The problem at this site on Immunity protein 8, from Bacillota, is that one binder has to cover a chemically mixed surface. Nonpolar and aromatic side chains lie among acidic and polar ones, so a nanobody must bury the former without leaving the latter short of water or partners.

Target sequence: MVVPVLKATHTFFEPETEDDFCIAVVADIGVLNSDGADQFYFSVISPKAIIKELEDVKVLNGRGYLIVQKFNLDIVRKEINKILEDCIRPTWDEVAKAINRHLNWEYDNIQYETLEEAMARLNKDN

Starting nanobody: QVQLVETGGGLVQAGGSLRLSCATSGFTLDNYWVGWYRQAPGKERELVASIFRSFFPQYADSVKGRFTISRDNAKNTISLEMNSLKPDDTAVYYCNIVFESGSGESNWGQGTQVTVSS

In silico complex, binder last:
Amino acid sequence: MVVPVLKATHTFFEPETEDDFCIAVVADIGVLNSDGADQFYFSVISPKAIIKELEDVKVLNGRGYLIVQKFNLDIVRKEINKILEDCIRPTWDEVAKAINRHLNWEYDNIQYETLEEAMARLNKDN
Amino acid sequence: QVQLVETGGGLVQAGGSLRLSCATSGFTLDNYWVGWYRQAPGKERELVASIFRSFFPQYADSVKGRFTISRDNAKNTISLEMNSLKPDDTAVYYCNIVFESGSGESNWGQGTQVTVSS
Repeated sequence: MVVPVLKATHTFFEPETEDDFCIAVVADIGVLNSDGADQFYFSVISPKAIIKELEDVKVLNGRGYLIVQKFNLDIVRKEINKILEDCIRPTWDEVAKAINRHLNWEYDNIQYETLEEAMARLNKDN
Repeated sequence: QVQLVETGGGLVQAGGSLRLSCATSGFTLDNYWVGWYRQAPGKERELVASIFRSFFPQYADSVKGRFTISRDNAKNTISLEMNSLKPDDTAVYYCNIVFESGSGESNWGQGTQVTVSS
């Protein structure tokens, strides 16, 4: 059985206000006593920020969000560890897919579209 | 693979404006923060702006108030409106998902050159 371990969390910007934020967070998650980790992406978001997004969209799918009143990486890490407790599987690929139910795995949703196809799509979608 | 194509760079005088555009290859980027990085000669690539979906823009202090990131999810495009440009903004600009450097490799495009003259 492969047991996932949180190895690090990374942020890029600080919240501008104490109670109104949406912050990118990356978790490095790998196997205990092994080098390396895959990146898992998510947002740490306040209730006020959710309300602001809902003013623009009628529905917000909550996957990929951790909702907190105040930005605190210790609370975030605790929640990630709780998620990881339910993600023990026979292979890393299965572990990563289980984590992906909650956090966005860097290798999920890989799409194959040539540059030519992308440019054609954009020209049609004006 | 995610494909990202940067356009809109050029030569501009200090105080001028440019609008960069990034064509993205798919809806899978909706679950990721996307942003603009820049790399000046001899410097490390730095994240200057990021956005999640079409909402929640964030900026490095060096560009705050001058640059505006936006995202059009219907067109899968990300834009950077750059105003009040300074010579220090001279760099190659790249769009990409936001990730921690030194972990997992990413597919960087050729970027688009921005040159701000005095």

All structures and binding effects here are model predictions, and experiments might show something different. Residues are numbered sequentially along each chain, not by an antibody scheme. Each variant is compared with the reference, the best design up to that point.

With proline in place of Glu100 in the binder's CDR3, predicted binding is improved. The glutamate rests against target His10 and makes a backbone hydrogen bond to Gln39. Proline gives up that bond but packs against His10, Phe12, Val26 and Gln39 of the target. A compact, uncharged ring probably suits this partly nonpolar patch better than a carboxylate does, and it may also stiffen the loop. Pro100 is carried forward.

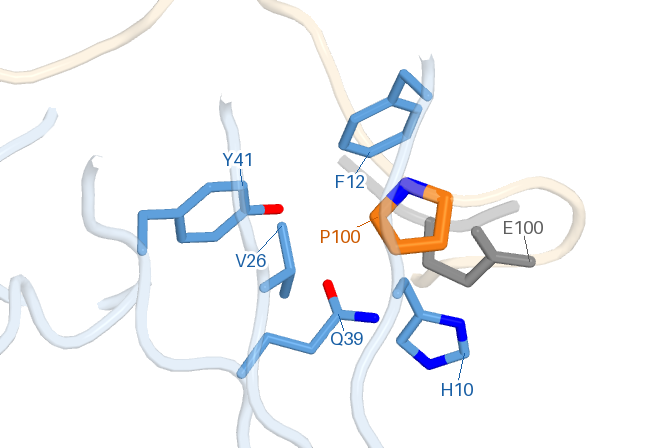
Proline (orange) in place of binder Glu100 (gray), with target His10, Phe12, Val26, Gln39 and Tyr41 in blue. The close-ups each come from a single predicted structure, whose polar contacts are dashed; only those that persist from model to model count as bonds in the text.

Asparagine in place of Tyr59 in CDR2 leaves predicted binding about the same. Both side chains only graze target Phe13, so there seems to be little to gain or lose. The reference keeps its tyrosine.

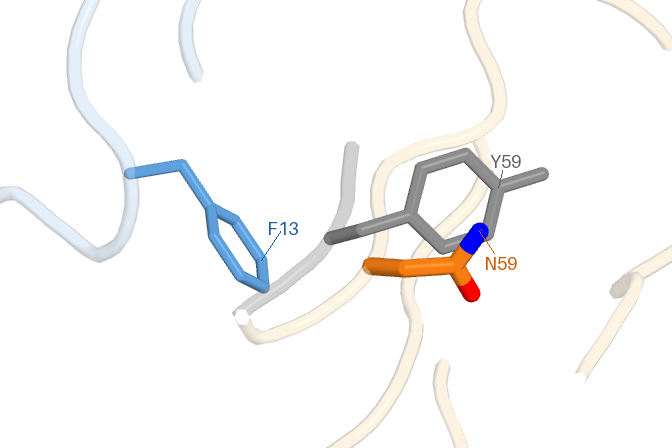
Asparagine in place of binder Tyr59, shown with target Phe13.

The variant with asparagine in place of Tyr32 in CDR1 is predicted to bind far worse. The tyrosine lies against target Tyr41 and hydrogen-bonds to the backbone of Trp105. Asparagine is plausibly too short to do either job, but this variant cannot be placed reliably on the target, so its contacts are unknown.

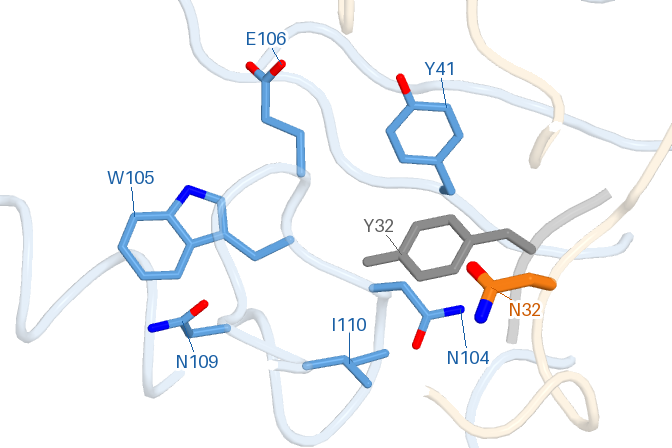
Asparagine in place of binder Tyr32, with target residues including Tyr41, Asn104 and Trp105.

Arginine in place of Asn31, also in CDR1, makes predicted binding stronger. It preserves the packing and backbone hydrogen bond with target Asn104 and adds a salt bridge to Asp108. The new positive charge also comes close to target Arg63, but the salt bridge apparently outweighs any repulsion. Arg31 joins Pro100 in the reference.

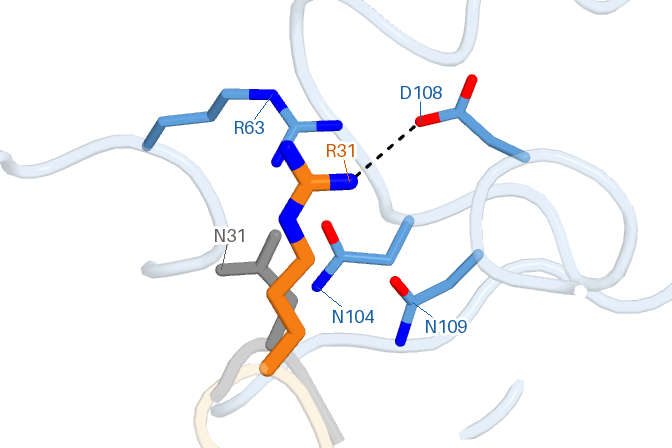
Arginine in place of binder Asn31, with target Arg63, Asn104, Asp108 and Asn109.

The modelled interface improves with arginine in place of Gly104 in CDR3. Glycine has no consistent contact with the target, whereas arginine forms salt bridges to target Asp38 and Glu106 and both packs against and hydrogen-bonds to Tyr107. Its flat, positive guanidinium group is a natural partner for carboxylates beside an aromatic ring. In the framework, binder Ala23 also gains contact with target Ala118, and binder Asn76 makes a backbone hydrogen bond to target Arg121. The reference now carries Arg31, Pro100 and Arg104.

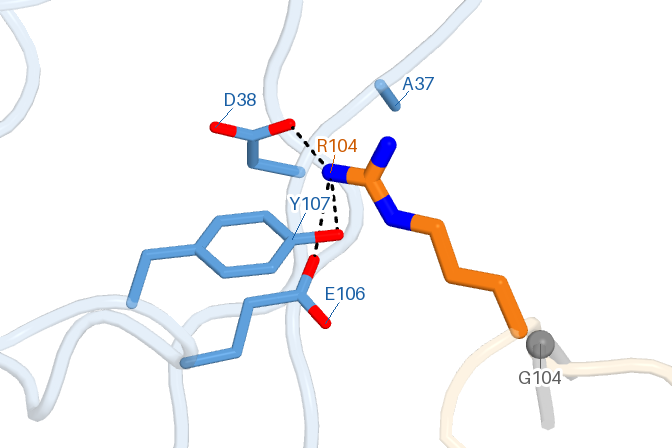
Arginine in place of binder Gly104, with target Ala37, Asp38, Glu106 and Tyr107.

Predicted binding is essentially unchanged by histidine in place of Phe27 in CDR1. Phenylalanine only brushes target Ile110 and Gln111, while histidine hydrogen-bonds to the backbone of Asp108 and sits against Asn109. The new bond may merely repay the cost of removing water from the polar groups. Phe27 stays.

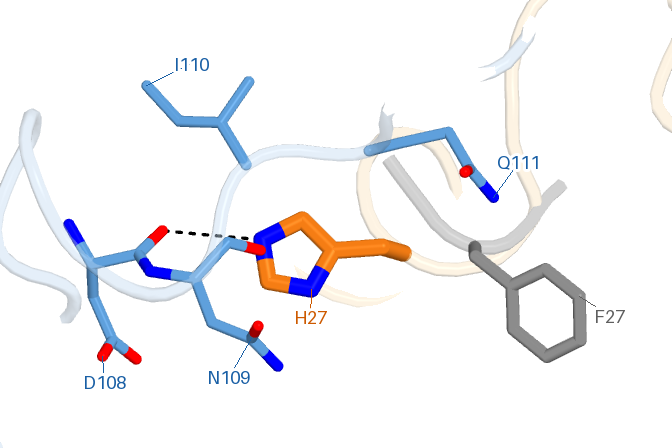
Histidine in place of binder Phe27, with target Asp108 through Gln111.

With arginine in place of Tyr32, predicted binding is reduced. The tyrosine packs against target Tyr41, and arginine keeps that contact while adding a hydrogen bond to the same residue. The contacts alone therefore don't explain the loss. Perhaps a rigid, neutral ring fits here at less cost than a flexible, charged chain.

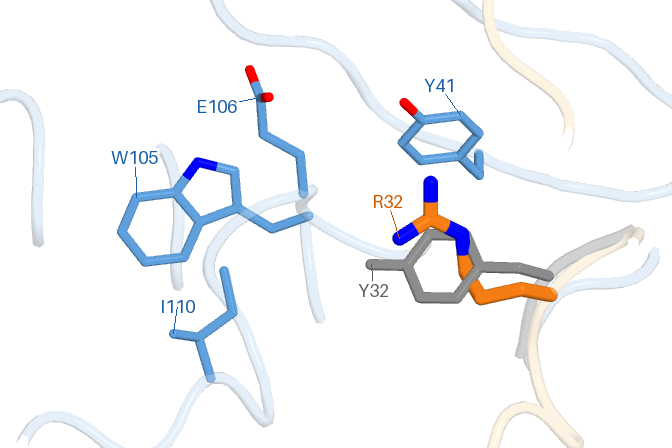
Arginine in place of binder Tyr32, with target Tyr41, Trp105, Glu106 and Ile110.

Leucine in place of Phe56 in CDR2 makes predicted binding much weaker. The phenyl ring covers a largely nonpolar patch formed by target Cys22, Ile45, Ala49 and Glu53, whereas leucine just skims Asp20. The binder shifts: its Phe55 moves onto target Cys22 and Ile45, and its Ser54 hydrogen-bonds to Glu53, but its framework loses contact with Ala118, Met119 and Leu122 of the target. Being hydrophobic is apparently not enough, and the ring's size and shape may help set the whole orientation.

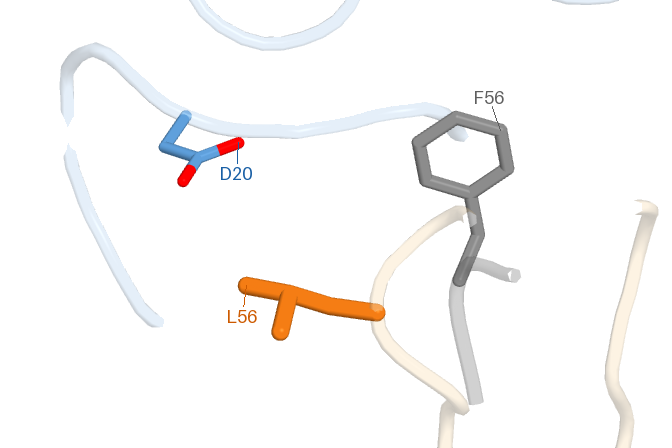
Leucine in place of binder Phe56, with target Asp20 and the earlier binder superimposed on the new pose.

Alanine in place of Tyr59 makes no real difference to predicted binding. Contact with target Phe13 remains marginal, and elsewhere binder Gln3 picks up packing against target Leu115. As with asparagine, the result suggests that this ring contributes little to the interface. The substitution is not kept.

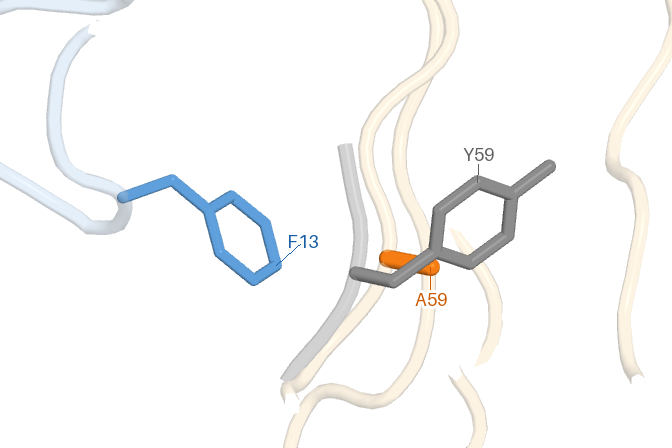
Alanine in place of binder Tyr59, shown with target Phe13.

The modelled interface deteriorates sharply with leucine in place of Ile97 in CDR3. Isoleucine has only a glancing contact with target Tyr41 and leucine has no lasting one, which hardly accounts for so large a drop. Elsewhere, binder Arg31 loses its packing and backbone hydrogen bond with target Asn104, and binder Ala23 leaves target Ala118, although binder Arg53 gains packing against target Glu53. One possibility is that the beta-branched isoleucine supports the neighbouring loops.

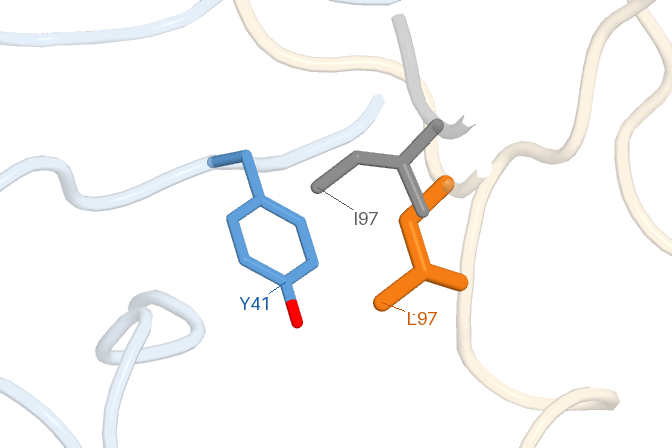
Leucine in place of binder Ile97, shown with target Tyr41.

Lysine in place of Tyr32 greatly reduces predicted binding. The packing against target Tyr41 disappears, and lysine finds no stable partner. Binder Arg31 also stops packing against target Asn104, and binder Asn76 loses its bond to target Arg121. Taken with asparagine and arginine, this points to a need for the tyrosine's ring, although no variant separates the ring from its hydroxyl.

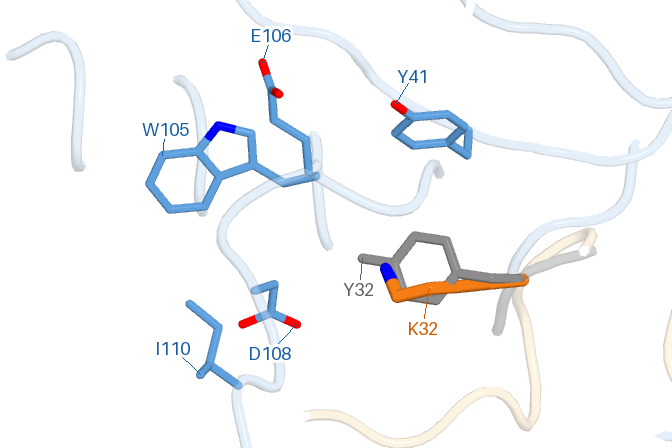
Lysine in place of binder Tyr32, with target residues including Tyr41, Trp105 and Glu106.

With tyrosine in place of Arg104, the nanobody is predicted to bind far worse. The salt bridges to target Asp38 and Glu106 and the contacts with Tyr107 give way to a light touch on Ile110. Other CDR3 contacts change too: binder Phe99 leaves target Tyr41 for His10, Thr11 and Phe12, while binder Pro100 loses target His10 and Phe12. Bulk alone does not reproduce arginine's benefit, which probably depends on its charge holding the loop in position.

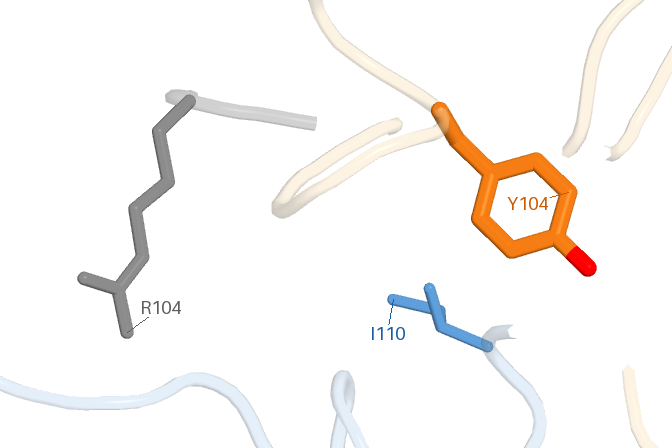
Tyrosine in place of binder Arg104, with target Ile110 and the earlier binder superimposed on the new pose.

Predicted binding is much weaker with leucine in place of Trp33 in CDR1. The indole spans target Cys22, Ile23 and Ala24 and hydrogen-bonds to Ser43. Leucine cannot make that bond and settles against Phe12, Ala24 and Tyr41 as the binder moves. Binder Phe56 gains contact with target Tyr65, but binder Ala23, Arg31 and Tyr32 lose packing against target Ala118, Asn104 and Tyr41, respectively. Tryptophan seems to anchor the binder by combining a broad face with a hydrogen-bond donor.

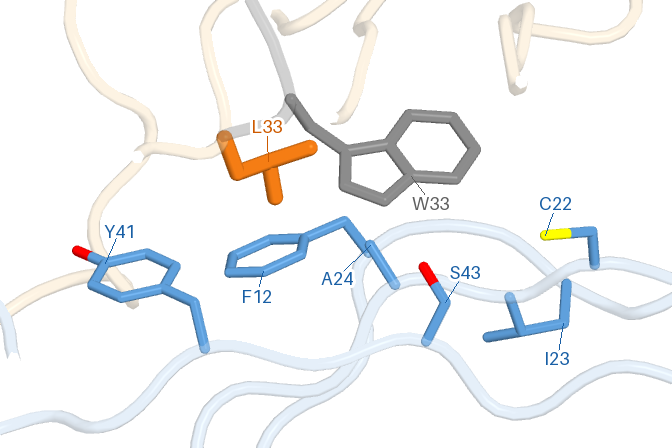
Leucine in place of binder Trp33, with target Phe12, Cys22, Ile23, Ala24, Tyr41 and Ser43.

Lysine in place of Arg53 in CDR2 leaves predicted binding roughly level. Either residue forms a salt bridge to target Glu53. Lysine adds a hydrogen bond to target Tyr65, while binder Ala23 and Asn76 lose their contacts with target Ala118 and Arg121. The shared positive charge is probably what matters, and the reference retains arginine.

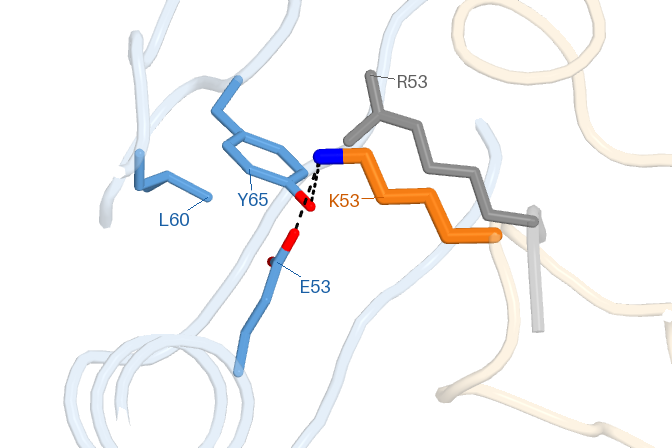
Lysine in place of binder Arg53, with target Glu53, Leu60 and Tyr65.

Phenylalanine in place of Arg31 gives weaker predicted binding. The ring still rests against target Asn104 and removes the like-charge approach to Arg63, but the backbone hydrogen bond to Asn104 and the salt bridge to Asp108 are gone. Framework packing against target Ala118, Met119 and Leu122 is lost as well. This fits the idea that arginine's advantage over asparagine comes from charge pairing more than size.

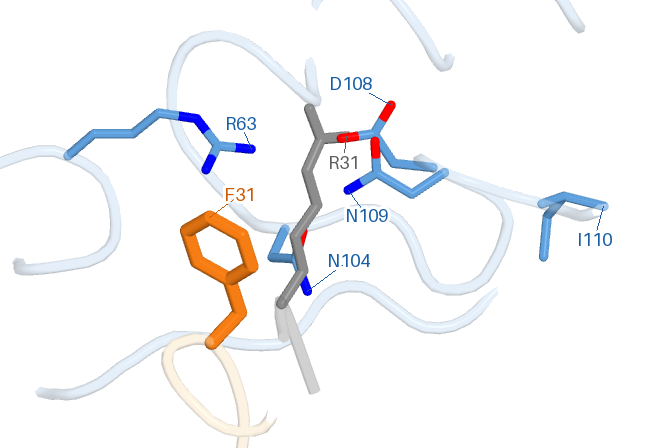
Phenylalanine in place of binder Arg31, with target residues including Arg63, Asn104 and Asp108.

The best design overall has arginine in place of Asn31, proline in place of Glu100 and arginine in place of Gly104. It is predicted to bind far better than the starting nanobody, and its interface is modelled with confidence.

Final sequence: QVQLVETGGGLVQAGGSLRLSCATSGFTLDRYWVGWYRQAPGKERELVASIFRSFFPQYADSVKGRFTISRDNAKNTISLEMNSLKPDDTAVYYCNIVFPSGSRESNWGQGTQVTVSS

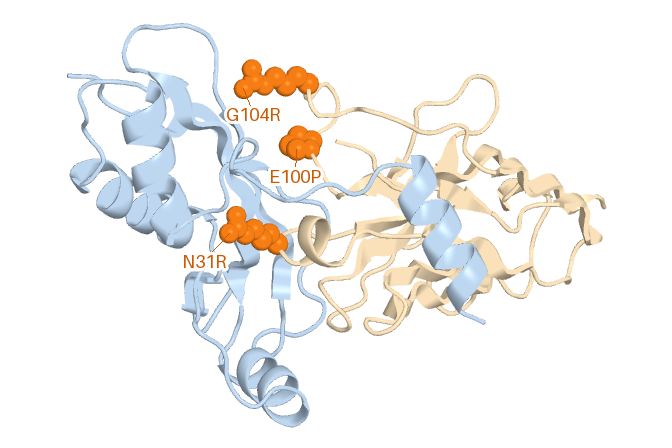
The final complex, with the target in pale blue, the binder in pale orange and the side chains that differ from the start as orange spheres.

For this target, the predictions favor an aromatic core on the binder: Tyr32 against target Tyr41, Trp33 across the strand from Cys22 to Ala24, and Phe56 on the patch around Ile45 and Ala49. They also favor compact, uncharged Pro100 beside target Phe12 and Val26. Around that core, the preferred side chains are positive ones that reach specific target acids: Arg31 for Asp108, Arg104 for Asp38 and Glu106, and arginine or lysine at binder position 53 for Glu53.

Binder positions 27 and 59 tolerate the substitutions tried. The predictions argue against replacing the core rings with aliphatic or polar side chains, exchanging Arg31 or Arg104 for aromatics, or treating Ile97 as free to change because it makes so little contact with the target.